# Designing a minibinder for a TonB domain

A proline sits midway along an exposed strand of our target, a TonB C-terminal domain-containing protein from Stenotrophomonas. Our 63-residue minibinder pairs its first strand with that edge and lays a helix alongside.

Target sequence: MPASAQFPDVVAEAIPEPPSSPASPDDAAERSQQAAPPAPSLPPAPRHAGRMQANWTGEVLARLERFRRYPRAAQVARQQGVAYVHVRIDRQGRVLSAALQRSSGHALLDEEALQTFHRAQPLPAPPASLPDPVELEVPVEFFLR

Starting binder: MEEYYVQILLVPLNLKKKDGEYENDFYFLVDPKDLKYERVRVRYKASDFPKLVSEILRRYRRR

Predicted complex (target, then binder):
């Protein structure tokens, strides 16, 4: 069970490849997908770690950060929560699926979390060392302070 | 007035079970202007995943 002091101390070495997990079919959501040419990379930014998967993962984070939004109606309603999105990404960085695994408690936030992935396409193309498709679990927190 | 935050955790799925536990890396940005990110490797039971996410989000929320 993680304690607050343990998270920084457990960072170690190479990142294992995920196998496929059983999916909940009732939570699948589909959006229009667009094919786009693979980008060679995002503009350079300082990086602290990673070579193969860690570098790609940082690039995906950077891409998603560019497209994140807090919906205006959710701001007015002061909605907060964490939406959990299960995402499958193909060799070209296209989102094959983005499914809501756990609701934030608010439909506006849930929909925005799903749409962030579709707007951010194409994501950086996964390196060949990763499985096809790459599967990610992505908690997206919407928070007011 | 109010500040609005969207914090994204990115967890590549690794289903390596050992004694009912998973070991995965959690990635998140700490400074979006420099695209600086952190990686925390955690062992956890699947049932604890939402609690673990809540703890990581609380500890590493942007200010």
């Amino acid at each position: 069970m993680p304690a607050s002091a343990q998270f920084p101390d457990v960072v170690a070495e190479a990142i294992p490849e995920p196998p496929s997990s059983p999916a909940s079919p009732d939570d699948a959501a589909e959006r229009s997908q667009q094919a786009a040419p693979p980008a060679p990379s995002l503009p350079p930014a300082p990086r602290h770690a990673g070579r193969m998967q860690a570098n790609w993962t940082g690039e995906v984070l950077a891409r998603l950060e560019r497209f994140r939004r807090y919906p205006r109606a959710a701001q007015v309603a002061r909605q907060q929560g964490v939406a959990y999105v299960h995402v499958r990404i193909d060799r070209q960085g296209r989102v094959l699926s983005a499914a809501l695994q756990r609701s934030s408690g608010h439909a506006l936030l849930d929909e925005e979390a799903l749409q962030t992935f579709h707007r951010a396409q194409p994501l950086p193309a996964p390196p060949a060392s990763l499985p096809d498709p790459v599967e990610l679990e992505v908690p997206v927190e919407f928070f007011l302070r | 007035m109010e500040e609005y935050y969207v914090q994204i955790l990115l967890v590549p799925l690794n289903l390596k079970k050992k004694d009912g536990e998973y070991e995965n890396d959690f990635y998140f940005l700490v400074d979006p202007k420099d695209l600086k990110y952190e990686r925390v490797r955690v062992r956890y039971k699947a049932s604890d995943f939402p609690k673990l996410v809540s703890e990581i989000l609380r500890r590493y929320r942007r200010r």

Every structure and outcome here is computed, and none is measured. Each variant mutates the running best binder and is compared with it.

## 1. L9I

Binder L9, on the first strand, rests against that proline, target P139, and shares a backbone hydrogen bond with it. Would L9I be worth keeping?

Prediction: Yes, modelled binding improves, and L9I is carried forward. I9 keeps both interactions, while the pose shifts and binder F49 also reaches P139. Isoleucine branches close to the backbone, which may favor the strand shape.

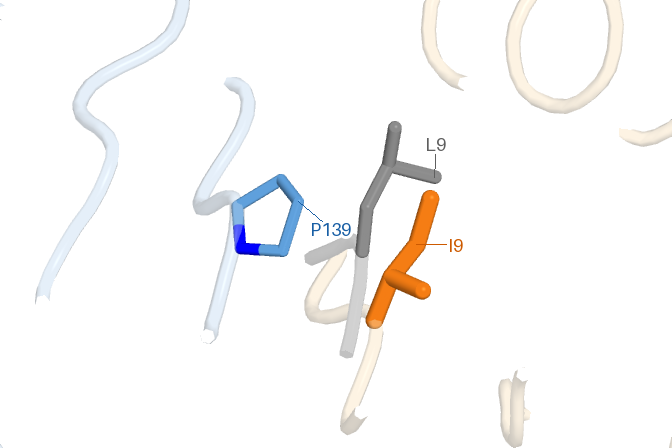
L9I beside target P139, with the old side chain gray, the new one orange and target residues blue. The close-ups each come from a single predicted structure, whose polar contacts are dashed; the text follows the consensus of the predictions, so the two can differ.

## 2. D34T and P50E

Binder D34, in a loop, has no steady partner, while P50, on the helix, lies against target R102. With D34T and P50E, does predicted binding tighten or loosen?

Prediction: It tightens, by the look of it, and both mutations stay. E50 forms a salt bridge with R102 and meets target Y84, while T34 grazes target R51. E50 looks the likelier contributor, but this variant cannot separate them.

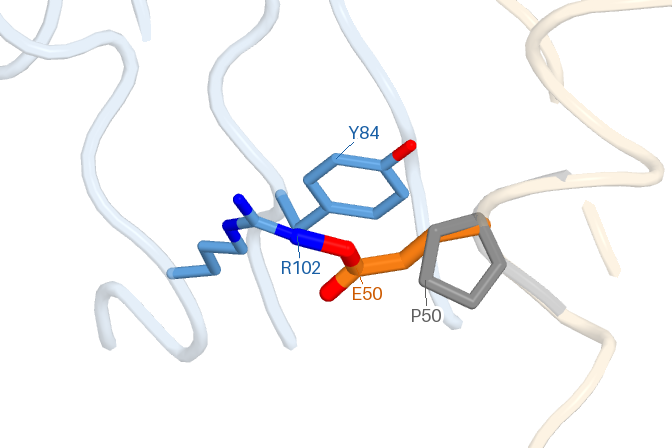
P50E with target Y84 and R102.

## 3. R41H and L57E

Binder R41, on the third strand, makes no lasting contact; helix residue L57 covers target V82 and E141. If we can afford only improvements, does R41H with L57E qualify?

Prediction: It doesn't; expected binding falls sharply. H41 still has no partner. E57 hydrogen-bonds to target Y84 but brings negative charge near E141, so repulsion and lost packing are plausible causes, though R41H may contribute.

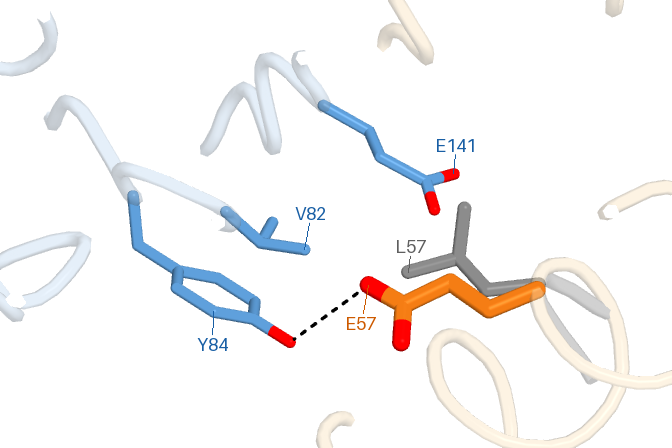
L57E with target V82, Y84 and E141.

## 4. E3S

Binder E3, in the opening loop, only brushes target L144 and R145. What's the likely effect of E3S?

Prediction: Likely no real change, so E3 stays. S3 makes a backbone hydrogen bond with R145, which needs no particular side chain.

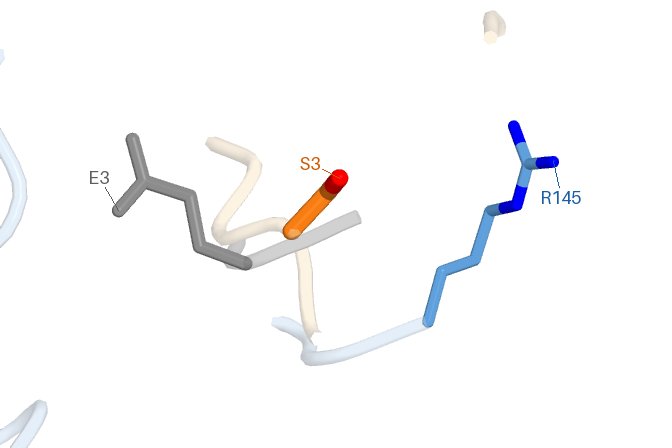
E3S beside target R145.

## 5. K16P

Binder K16 sits in a loop with no steady hold on the target. Would K16P be worth adopting?

Prediction: Yes, computed binding improves, and K16P joins the running best. P16 has no steady partner either, so contacts don't explain the gain. Proline may stiffen the loop in a useful shape.

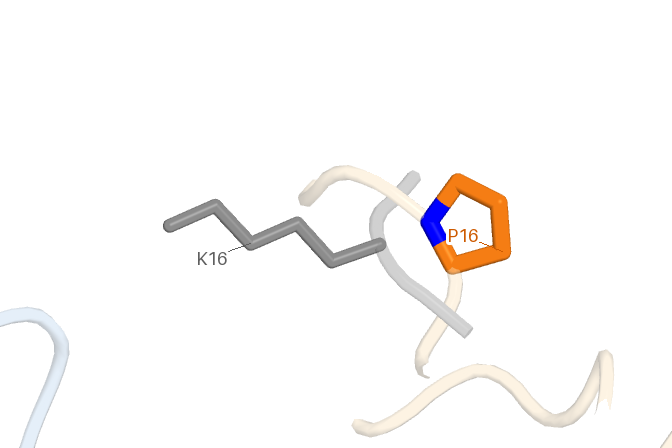
K16P, with no target residue near enough to draw.

## 6. M1Q and V53L

The binder's terminal M1 has no stable contact, while helix residue V53 nestles against target Y84 and P139. Do M1Q and V53L tighten or loosen predicted binding?

Prediction: They loosen it greatly, it appears. Q1 skims target R145 and L53 keeps both partners, but binder Y27 and L29 lose packing against the target helix. The larger leucine may displace the binder, although neither mutation is tested alone.

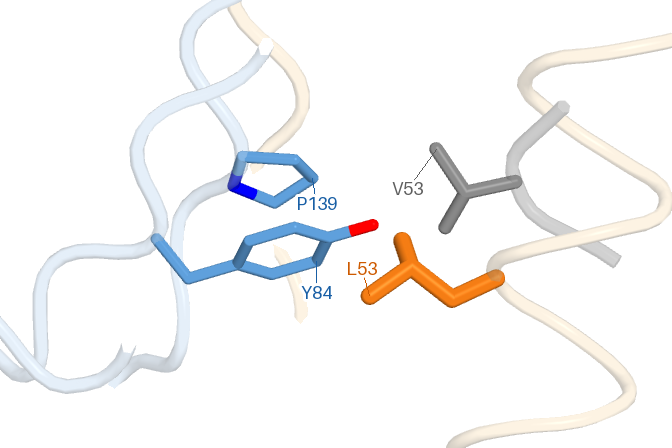
V53L with target Y84 and P139.

## 7. E55T

Binder E55, on the helix, just grazes target F7. On a budget reserved for improvements, does E55T qualify?

Prediction: It doesn't; modelled binding drops steeply. T55 has no steady partner, and packing along the binder's first strand rearranges. So faint a lost contact hardly explains this; threonine's poor fit in helices might.

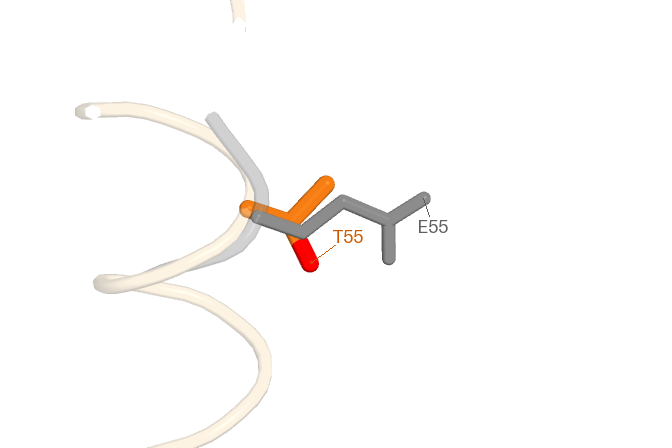
E55T, with no target residue close enough to show.

## 8. V11W

Binder V11, on the first strand, meets target E137 through both packing and a backbone hydrogen bond. What should we expect from V11W?

Prediction: Likely a large loss in binding. The complex cannot be modelled reliably, so the new contacts are unknown. Tryptophan may be too bulky here.

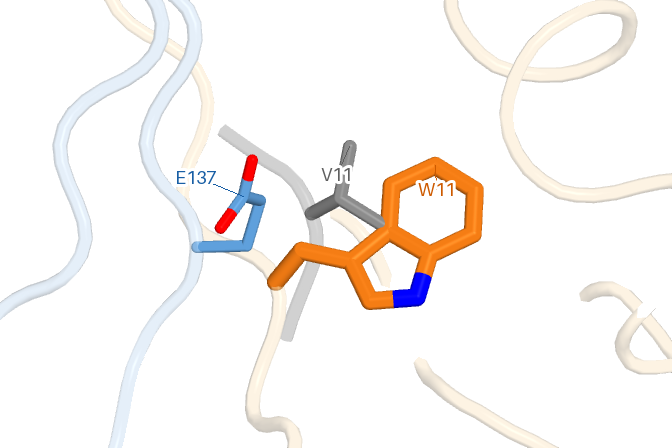
V11W beside target E137.

## 9. L13N

Binder L13, just past the first strand, lies across target E135, L136 and E137. Would L13N be worth keeping?

Prediction: No, expected binding declines. N13 retains its packing and backbone hydrogen bond with E135 but loses the other two partners. A smaller, polar side chain probably covers this end of the strand less well.

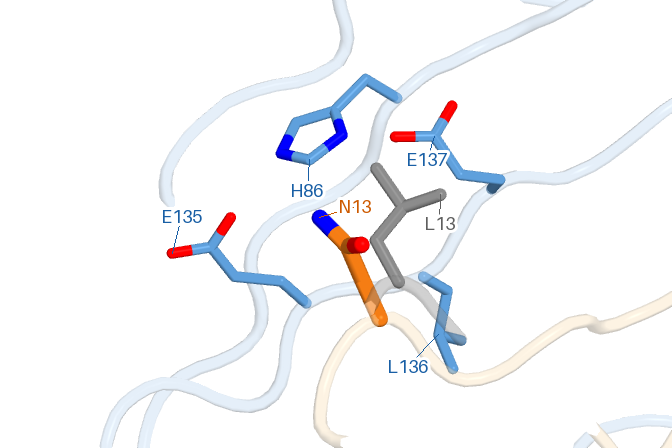
L13N with target H86, E135, L136 and E137.

## 10. P12E

Binder P12 ends the first strand against target Q53 and L136. With P12E, is predicted binding tightened or loosened?

Prediction: Much loosened, by the look of it. E12 keeps L136 and hydrogen-bonds to target T57, but binder Y37 loses its hydrogen bond to target A54. Proline's compact, rigid ring may set this junction better than a flexible acid.

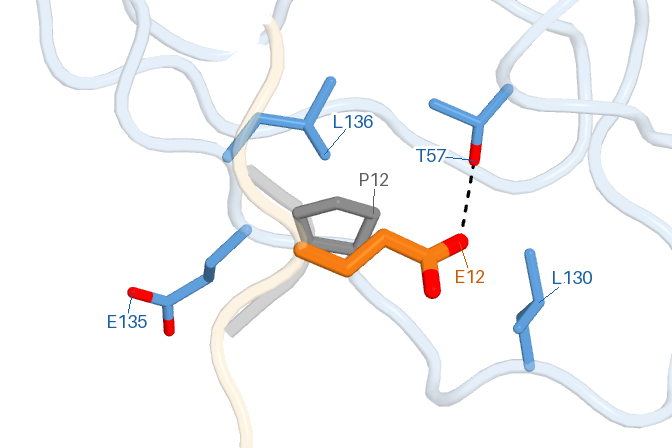
P12E with target T57, L130, E135 and L136.

## 11. I8F and Y27L

Binder I8, on the first strand, touches target L64 and V140; Y27, on the second, touches target A54 and T57 and hydrogen-bonds to Q53. If only gains count, does I8F with Y27L qualify?

Prediction: It doesn't; computed binding is flat. F8 adds target R68, T116 and V138, while L27 keeps the packing but loses the hydrogen bond. The effects may cancel, or both may be small.

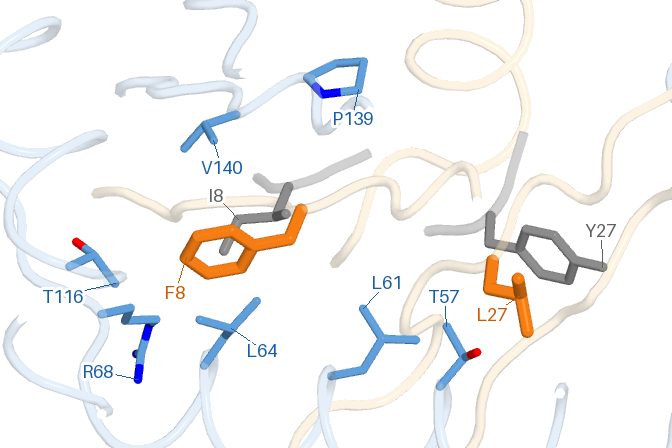
I8F and Y27L amid target residues including T57, L64, R68, T116 and V140.

## 12. E50Q

Binder E50 leans on target Y84 and pairs its charge with R102. What's the likely effect of E50Q?

Prediction: Likely a large loss in binding. Q50 hydrogen-bonds to R102, but the salt bridge and Y84 packing disappear as the pose shifts. Losing both together may be what costs so much.

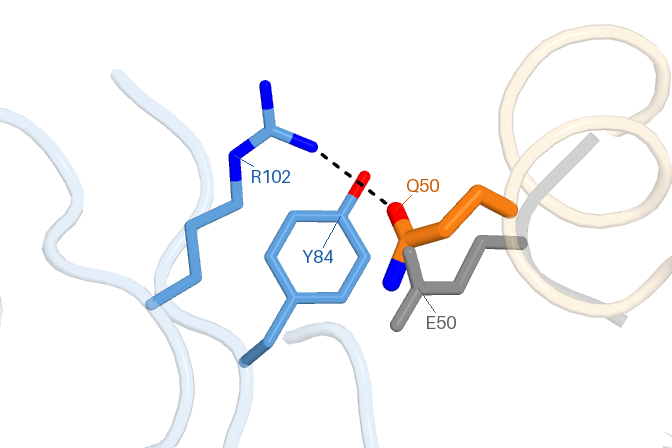
E50Q with target Y84 and R102.

## 13. E50S

Start again from binder E50, against target Y84 and R102. Would E50S be worth adopting?

Prediction: Not especially; modelled binding barely changes, and E50 stays. S50 touches Y84 and hydrogen-bonds to R102 without moving the binder. The salt bridge thus seems dispensable when packing and a polar contact both survive.

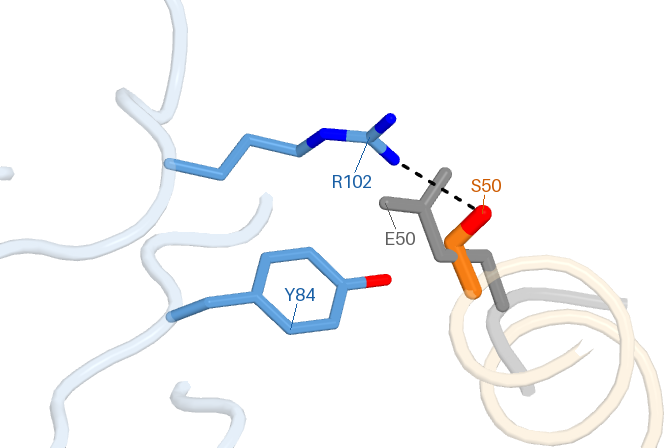
E50S with target Y84 and R102.

## 14. D48Q

Binder D48, on the helix, has no regular target partner. Does D48Q tighten or loosen predicted binding?

Prediction: Seemingly neither, so D48 stays. Q48 finds no partner either, and binder R62 loses its salt bridge to target E65 at little apparent cost.

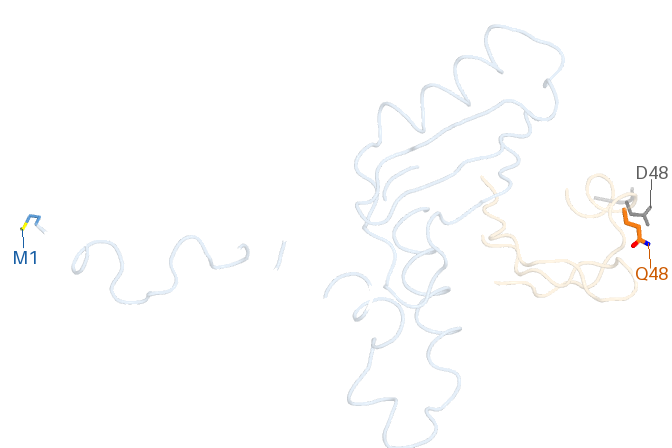
D48Q with target M1.

## 15. Y5R

Binder Y5, on the first strand, lies against target F143 and R145. We can pay only for improvements, so does Y5R qualify?

Prediction: It doesn't; expected binding stays level. R5 preserves the backbone hydrogen bond to F143 and trades the packing for a salt bridge with target E141, apparently an even exchange.

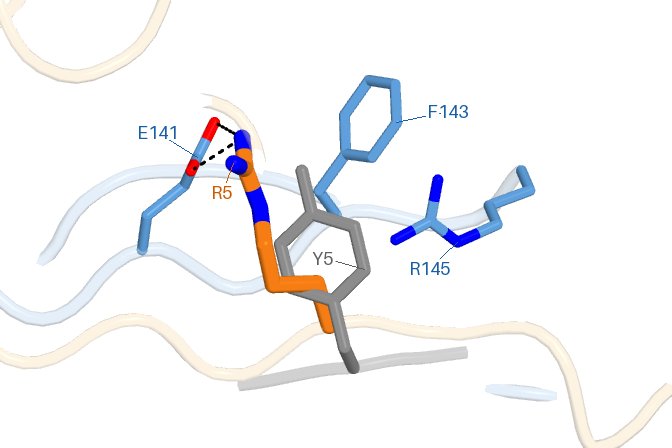
Y5R with target E141, F143 and R145.

## 16. D48N and E50L

Binder D48 lacks a steady contact, while E50 engages target Y84 and R102. What are D48N and E50L likely to do together?

Prediction: Likely a large loss in binding. N48 remains unpartnered, and L50 touches both target residues but offers R102 no polar bond. That fits a need for both kinds of contact, though D48N may share the blame.

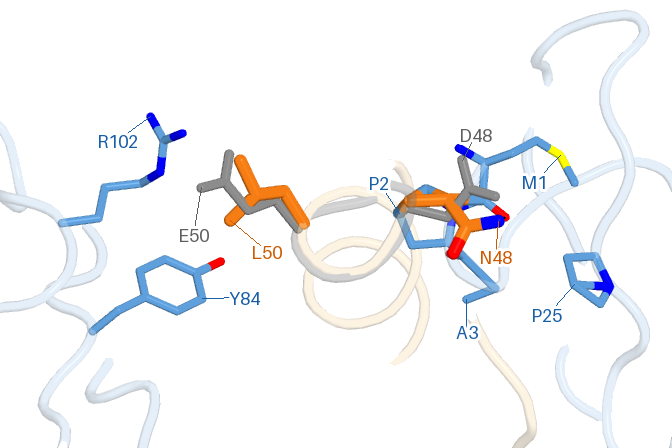
E50L and D48N with target residues including M1, Y84 and R102.

## 17. I9S

Binder I9 sits against target P139, their backbones hydrogen-bonded. Would I9S be worth keeping?

Prediction: No, computed binding declines sharply. S9 keeps both interactions, yet binder I8 slips off target V140, and binder V11 off target E137. A larger nonpolar side chain, leucine or better still isoleucine, probably keeps the strand seated.

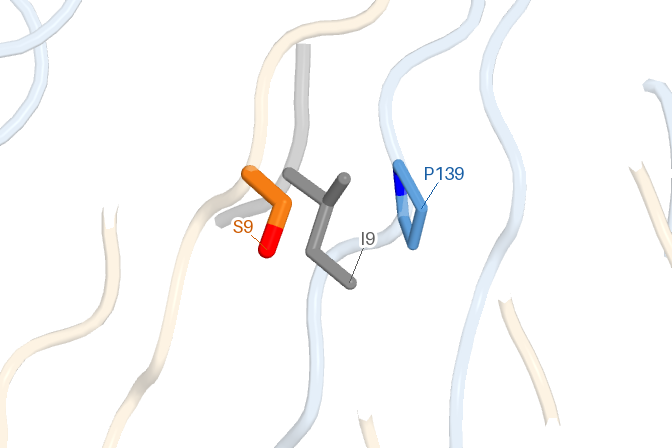
I9S beside target P139.

## 18. V11A and L29V

Binder V11 rests on target E137; L29, on the second strand, rests on target L61 and E65. With V11A and L29V, does predicted binding tighten or loosen?

Prediction: It loosens markedly, it seems. A11 keeps its backbone bond but loses the packing, while V29 retains both partners. Alanine may be too small where tryptophan seems too large, but L29V could also matter.

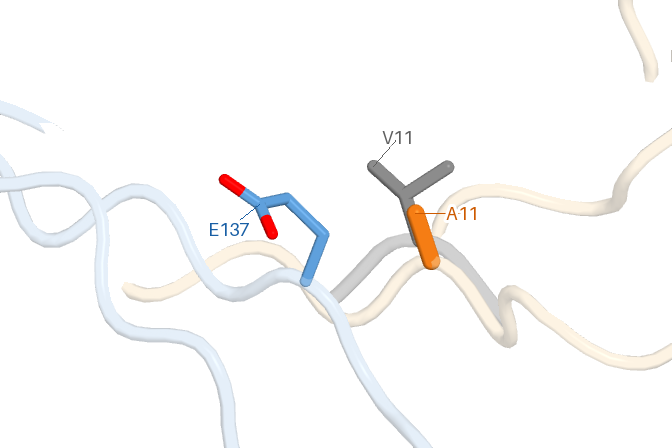
V11A beside target E137.

## What this target wants

The overall best carries L9I, K16P, D34T and P50E. It is predicted to bind far better than the start, with a confidently modelled interface.

Final binder: MEEYYVQIILVPLNLPKKDGEYENDFYFLVDPKTLKYERVRVRYKASDFEKLVSEILRRYRRR

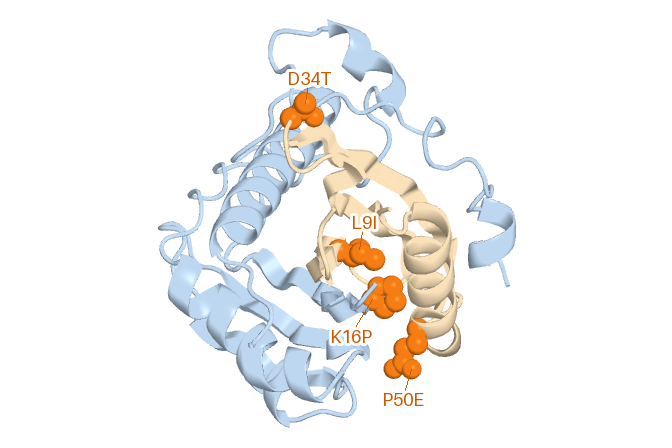
The final complex, with the target pale blue, the binder pale orange and side chains that differ from the start as orange spheres.

The predictions favor a binder strand paired along target E135 to R145, with nonpolar side chains of moderate size: isoleucine at binder position 9, valine at 11, proline at 12 and leucine at 13. Proline is also favored at loop position 16, while positions 3, 5 and 48 each tolerate a substitution.

On the binder helix, they favor a residue at 50 that both touches target Y84 and bonds to R102, as glutamate and serine do. They also favor keeping binder E55 and, on the evidence of paired mutations, V53 and L57. They argue against great bulk at 11, polar replacements at 9, 12 or 13, and probably an acid facing target E141.